The binder covered a largely nonpolar surface, formed by helices and their connecting loops, on a putative transcriptional regulator from Chromatiaceae. The starting design was a 69-residue minibinder with three helices.

Target sequence, possibly a single domain of the protein: MKPTYRLVRLAEGMGRTGLGRSAFYAAISDGFLPKPVKLGRASAWPEHELDSVVAAMIRGDSPELLRDLVRRLHAERAHCGRDIAMPG

Starting binder: MSEAERKMRRFQELGRRLEEMIERVKEDGDVREEARRLIREAERYIETNRFGRAFVYWLIRRLREALNQ

Helix 1 of the binder lay along the target between T17 and A23. The binder loop carrying F51 and G52 met target M57 and I58, while helix 3 reached from target A23 and F32 across to P63 and L66. All structures and binding effects here were computed, and none has been checked by experiment. Each mutant was compared with the reference, meaning the best design up to that point.

## Mutant 1: F51A

F51A made predicted binding much weaker. The loop phenylalanine had rested against target M57 and I58, which alanine only grazed, and the contacts of binder M8 and F11 shifted too. This hydrophobic patch probably needed a larger side chain to cover it. The starting design remained the reference.

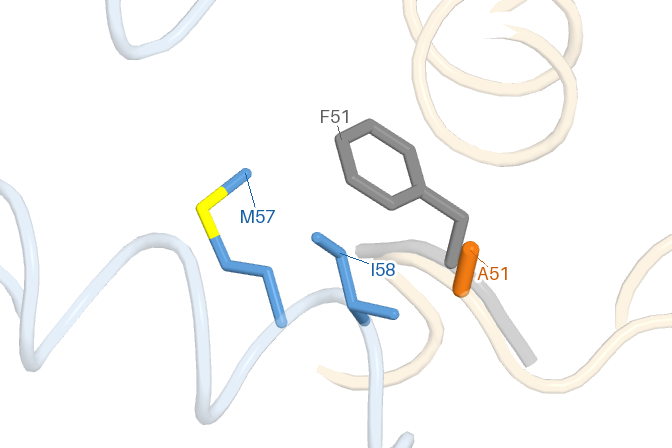
F51A beside target M57 and I58, with the old side chain in gray, the new one in orange and target residues in blue. Here and below, any dashes link polar atoms that lie close in one sampled model; the description keeps to bonds found in a majority of the models.

## Mutant 2: A54S, Y57L, W58I

The helix 3 combination A54S, Y57L and W58I was strongly disfavored by the calculation. Binder W58 had spanned target A23, A26, A27, D30 and F32, hydrogen bonding to D30, whereas isoleucine reached only F32. Binder L57 lost target P63, and S54 traded target L66 for a hydrogen bond to the D61 backbone. Lost nonpolar coverage likely outweighed the new polar contacts, including a salt bridge from binder R62 to target D30.

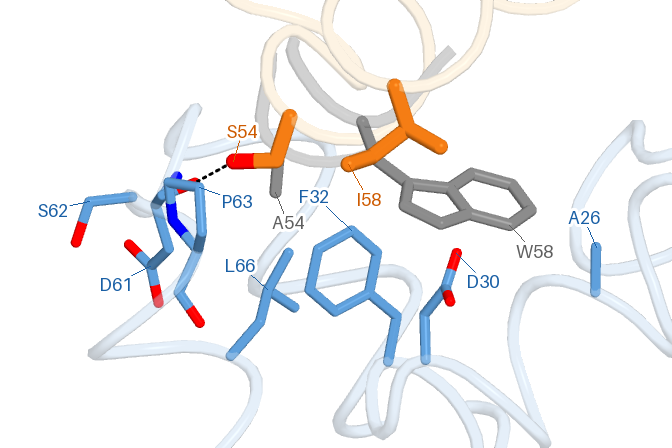
W58I and A54S with target A26, D30, F32, D61, P63 and L66.

## Mutant 3: M8N

M8N was predicted to destabilize the complex. On helix 1, methionine had leaned against target T17, while asparagine merely brushed target G15 through G18. The shorter, polar side chain seemed a poor substitute for that packing.

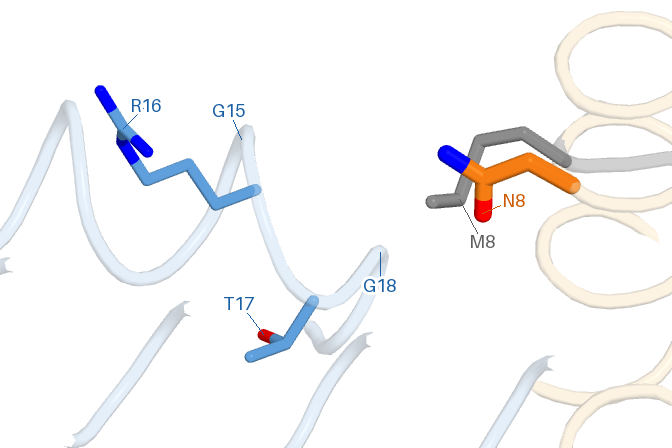
M8N next to target G15, R16, T17 and G18.

## Mutant 4: R16H, R50S

With R16H and R50S, predicted binding was stronger, and this mutant became the reference. Neither residue at helix 1 position 16 engaged the target consistently, and loop position 50 only skimmed the area around target I58 and G60 before and after. Binder E19 even lost its hydrogen bond to target S22, so the contacts did not explain the gain.

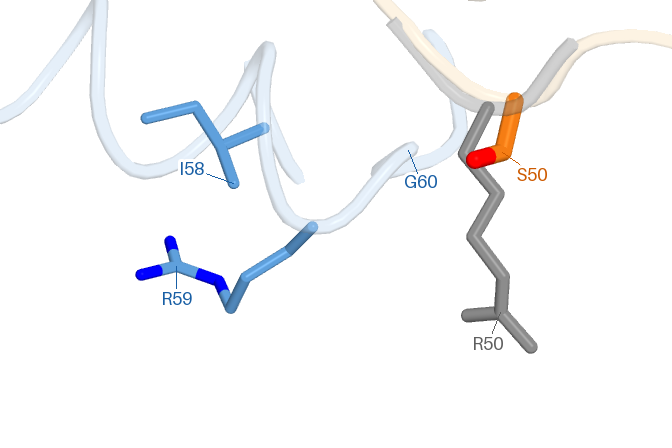
R50S near target I58, R59 and G60.

## Mutant 5: A54L

The calculation heavily disfavored A54L. Alanine, near the start of helix 3, had fitted against target P63 and L66, but with leucine the binder could not be placed reliably. The space was probably too tight for a long, branched side chain.

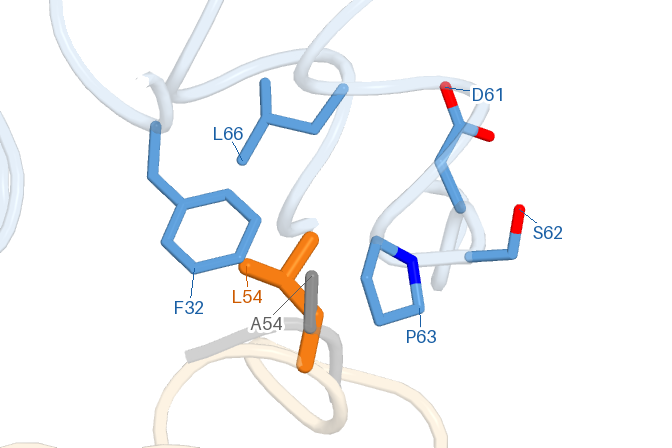
A54L among target F32, D61, S62, P63 and L66.

## Mutant 6: G15S

G15S left predicted binding essentially unchanged and was not kept. Where the helix 1 glycine had made no lasting contact, serine hydrogen bonded to the backbone of target G18. Binder H16 and E19 also gained bonds to the target backbone. Such bonds replace ones to water, which may explain the lack of a net benefit.

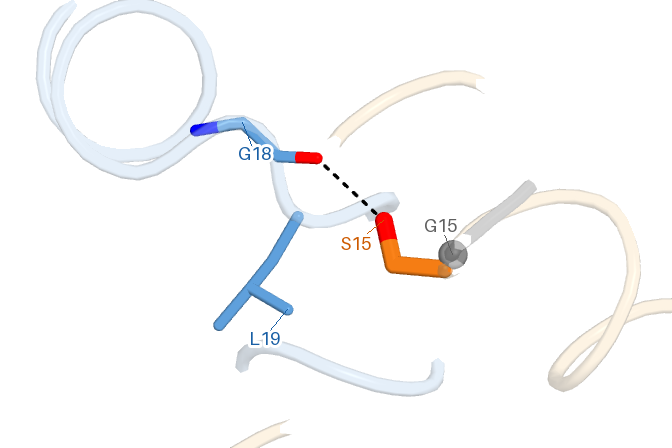
G15S beside target G18 and L19.

## Mutant 7: I46V, S50R

Pairing I46V with S50R weakened predicted binding. Position 46, on helix 2, stayed off the interface. The restored loop arginine lay against target G60, and binder E19 regained its bond to target S22, so the contacts offered no clear cause. Together with mutant 4, this hinted at a preference for serine at position 50, although neither comparison isolated it.

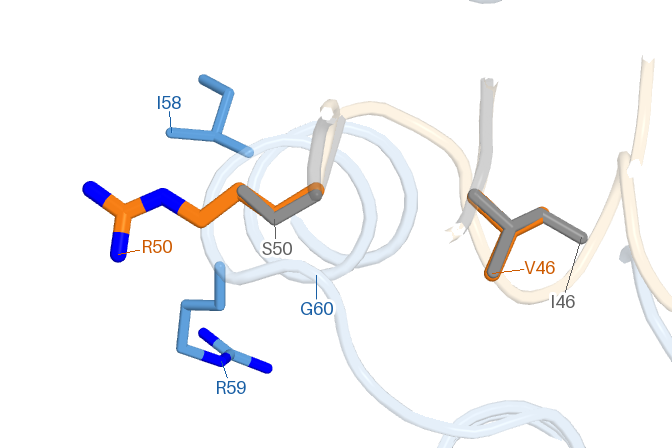
S50R and I46V, shown with target I58, R59 and G60.

## Mutant 8: F11W, E19S, A54S

F11W, E19S and A54S together were predicted to destabilize the complex greatly. In the reference, binder F11 had covered target G18, L19 and M57, binder E19 had bonded to the target G20 backbone, and binder A54 had met target P63 and L66. No dependable bound arrangement emerged, and the cost of the bulkier ring could not be separated from that of the serines.

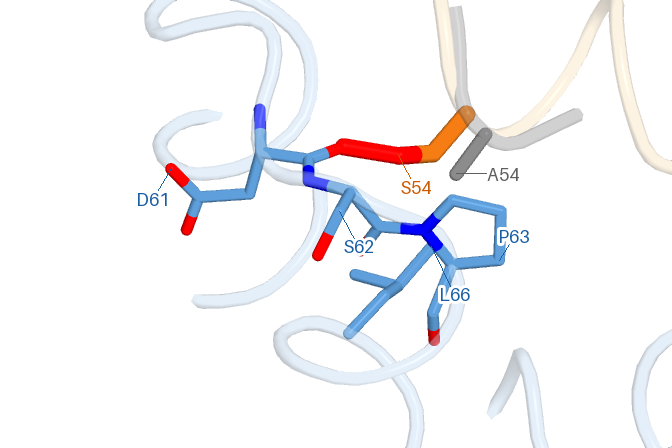
A54S with target D61, S62, P63 and L66.

## Mutant 9: A54P

A54P was favored by the calculation and joined R16H and R50S in the reference. Proline kept alanine's contact with target L66 and exchanged target P63 for G60 and D61. It is compact compared with leucine and is often well accommodated in a helix's first turn, so it may have stiffened the start of helix 3 without crowding the target.

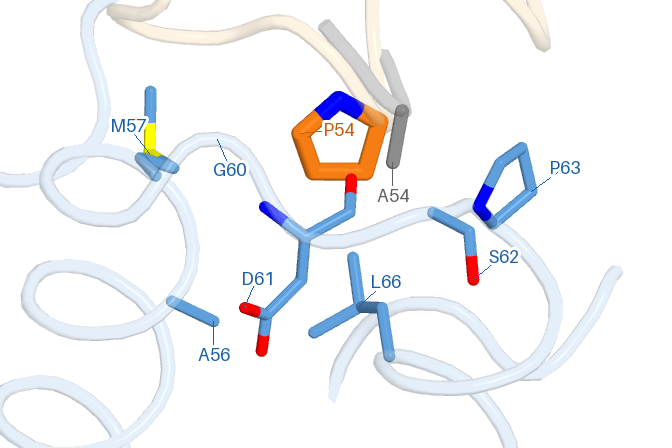
A54P amid target M57, G60, D61, P63 and L66.

## Mutant 10: R62Y

Predicted binding fell sharply with R62Y. The helix 3 arginine had made only glancing contact with target A26 and D30, yet the tyrosine mutant had no well-defined binding mode. Those light contacts hardly accounted for the loss, though a rigid, uncharged ring may have been ill suited to the space near the aspartate.

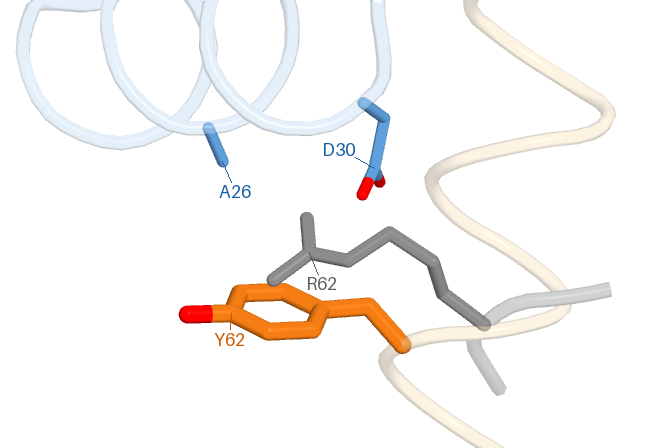
R62Y facing target A26 and D30.

## Mutant 11: F55W, R62K

F55W with R62K gave far weaker predicted binding. Binder F55 had occupied a hydrophobic pocket lined by target L19, F32, L33, V53, M57 and L66, and the mutant's position on the target was uncertain. Tryptophan plausibly overfilled the pocket. Lysine preserved the charge near target D30, but could also have contributed.

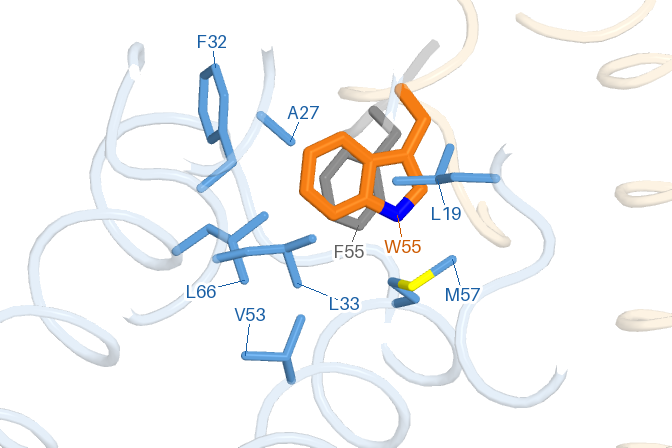
F55W surrounded by target L19, A27, F32, L33, V53, M57 and L66.

## Mutant 12: F11Y, E19N

The helix 1 pair F11Y and E19N was strongly disfavored in the calculation. Tyrosine kept target M57 and bonded to the target T17 backbone, but gave up G18 and L19, while binder M8 lost its hold on T17. Asparagine lacked glutamate's bond to target S22 and scarcely reached A23. Either the displaced ring or the shortened polar side chain could have been responsible.

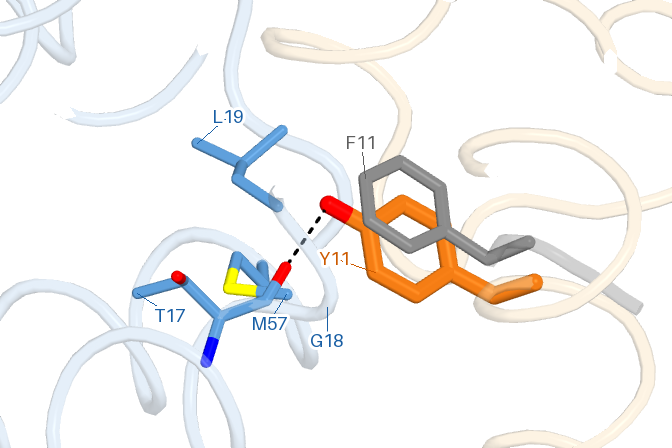
F11Y with target T17, G18, L19 and M57.

## Mutant 13: Q12G, R53K

A large destabilization was predicted for Q12G with R53K. Glycine lost most of glutamine's contact with target G18, whereas lysine sat against target G60 as arginine had. Since glycine also tends to loosen helices, the helix 1 mutation was the likelier cause, though it was not tested alone.

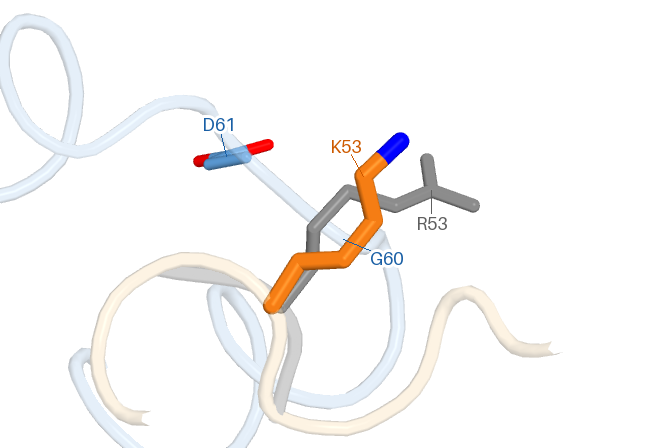
R53K beside target G60 and D61.

## Mutant 14: D30G, R44D, R62Y

Combining D30G, R44D and R62Y made predicted binding much weaker, and no reliable complex was obtained. The binder's own D30, in a loop, and R44, on helix 2, had not engaged the target. R62Y, near target A26 and D30, had already caused a large loss alone, so little could be learned about its companions.

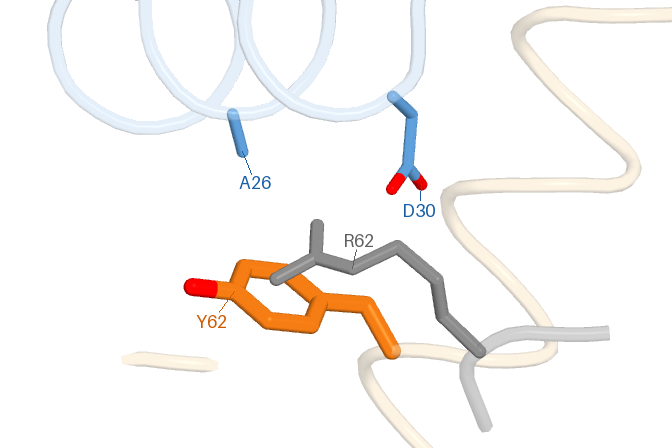
R62Y near target A26 and D30.

## Mutant 15: E27R, W58M, L59Q

E27R, W58M and L59Q were together predicted to stabilize the complex, and all entered the reference. Binder M58 covered target A23, A26, A27, D30 and F32 as tryptophan had, without the hydrogen bond to D30. Binder Q59 lightly touched target A23, and position 27 on helix 1 stayed out of contact.

Nearby, binder P54 moved from target G60 and D61 to F32 and P63, and binder F55 added target A27. Flexible methionine may have let helix 3 settle while keeping the reach that isoleucine lacked, but the gain could not be assigned to any one mutation.

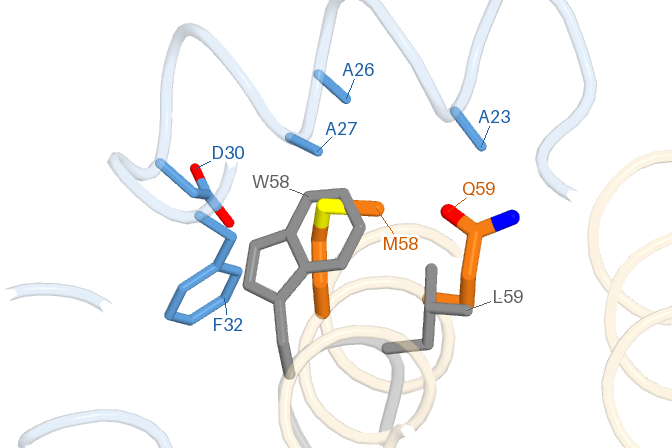
W58M and L59Q with target A23, A26, A27, D30 and F32.

## Mutant 16: R53K, Y57F

The calculation was indifferent to R53K plus Y57F, so the reference stood. On helix 3, lysine lost arginine's hydrogen bond to the target G60 backbone, while phenylalanine met target P63 just as tyrosine had. Neither that bond nor the tyrosine hydroxyl appeared essential.

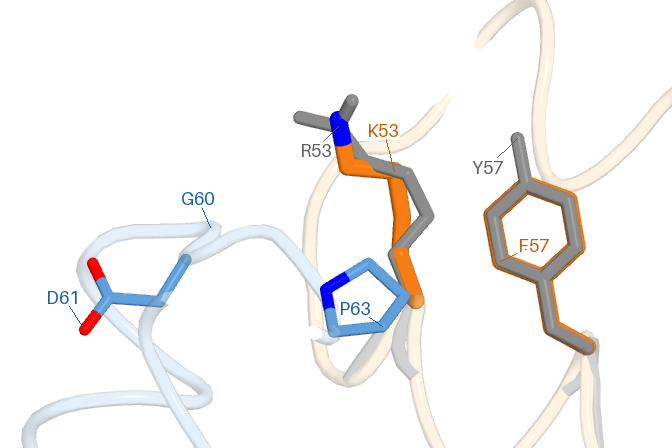
R53K and Y57F alongside target G60, D61 and P63.

## Mutant 17: A4V

A4V made no appreciable difference to predicted binding and was not carried forward. Both side chains rested on target I58, suggesting that this spot early in helix 1 tolerated extra bulk without rewarding it.

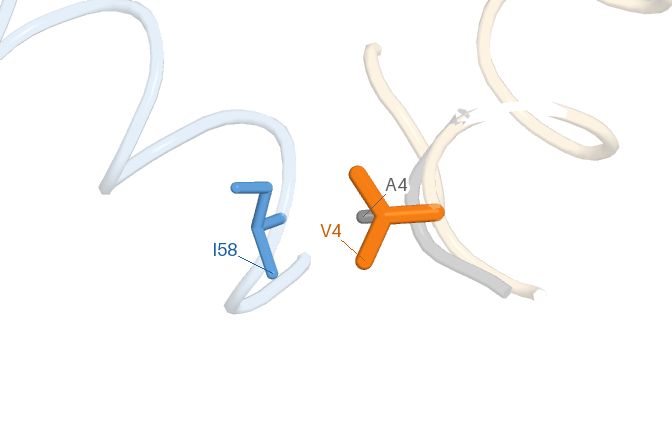
A4V next to target I58.

## Mutant 18: P54L, F55E

P54L and F55E were predicted to destabilize the complex severely, leaving no trustworthy placement of the binder. Proline had nestled against target F32, P63 and L66, beside the phenylalanine in its pocket. Leucine probably crowded the site as in mutant 5, and glutamate would have had to bury a charge among hydrophobic residues.

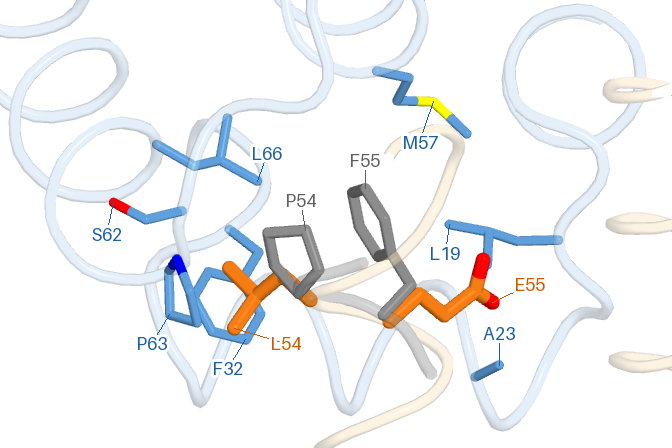
F55E and P54L, laid onto the reference pose, with target L19, F32, M57, P63 and L66.

## Mutant 19: E19R, F51E, F55Y

The set E19R, F51E and F55Y was heavily disfavored by the calculation, and its bound geometry was unresolved. Binder E19 had bonded to the backbone of target S22 and A23, binder F51 had covered target M57 and I58, and binder F55 had filled the pocket. A reversed charge, a carboxylate on a nonpolar patch and a buried hydroxyl were all plausible liabilities.

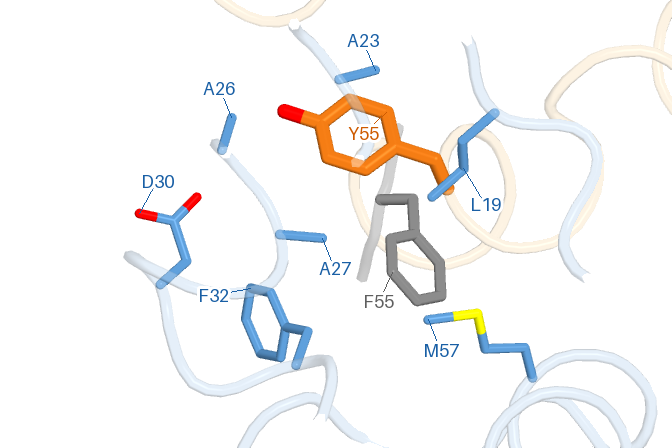
F55Y among target L19, A23, A27, F32 and M57.

## The resulting design

The best design was mutant 15, carrying R16H, E27R, R50S, A54P, W58M and L59Q. Its predicted binding was much stronger than that of the start, and its interface was modeled with confidence.

Final binder: MSEAERKMRRFQELGHRLEEMIERVKRDGDVREEARRLIREAERYIETNSFGRPFVYMQIRRLREALNQ

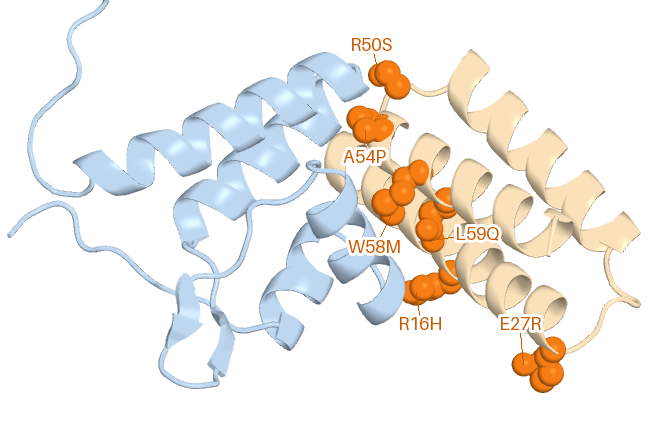
The final complex, with the target in pale blue, the binder in pale orange and side chains that differ from the start as orange spheres.

The predictions favored a closely fitted hydrophobic center: binder F55 in the pocket around target L19, F32 and L66, binder F51 over target M57 and I58, and binder F11 against target L19 and M57. Of these, only F51 was tested alone. Beside them, the favored design had a compact proline at position 54, a long, flexible methionine at 58 across target A23 to F32, and another methionine at 8 on target T17.

Polar contacts framed this center. Binder G52 bonded backbone to backbone with target M57, binder E19 and R62 bonded to target S22, and binder R61 formed a salt bridge with target D30. Extra hydrogen bonds alone brought no predicted gain. The calculations argued against trimming F51 or placing asparagine at 8, leucine at 54 or tyrosine at 62, and they disfavored every combination that made F11 or F55 larger or more polar.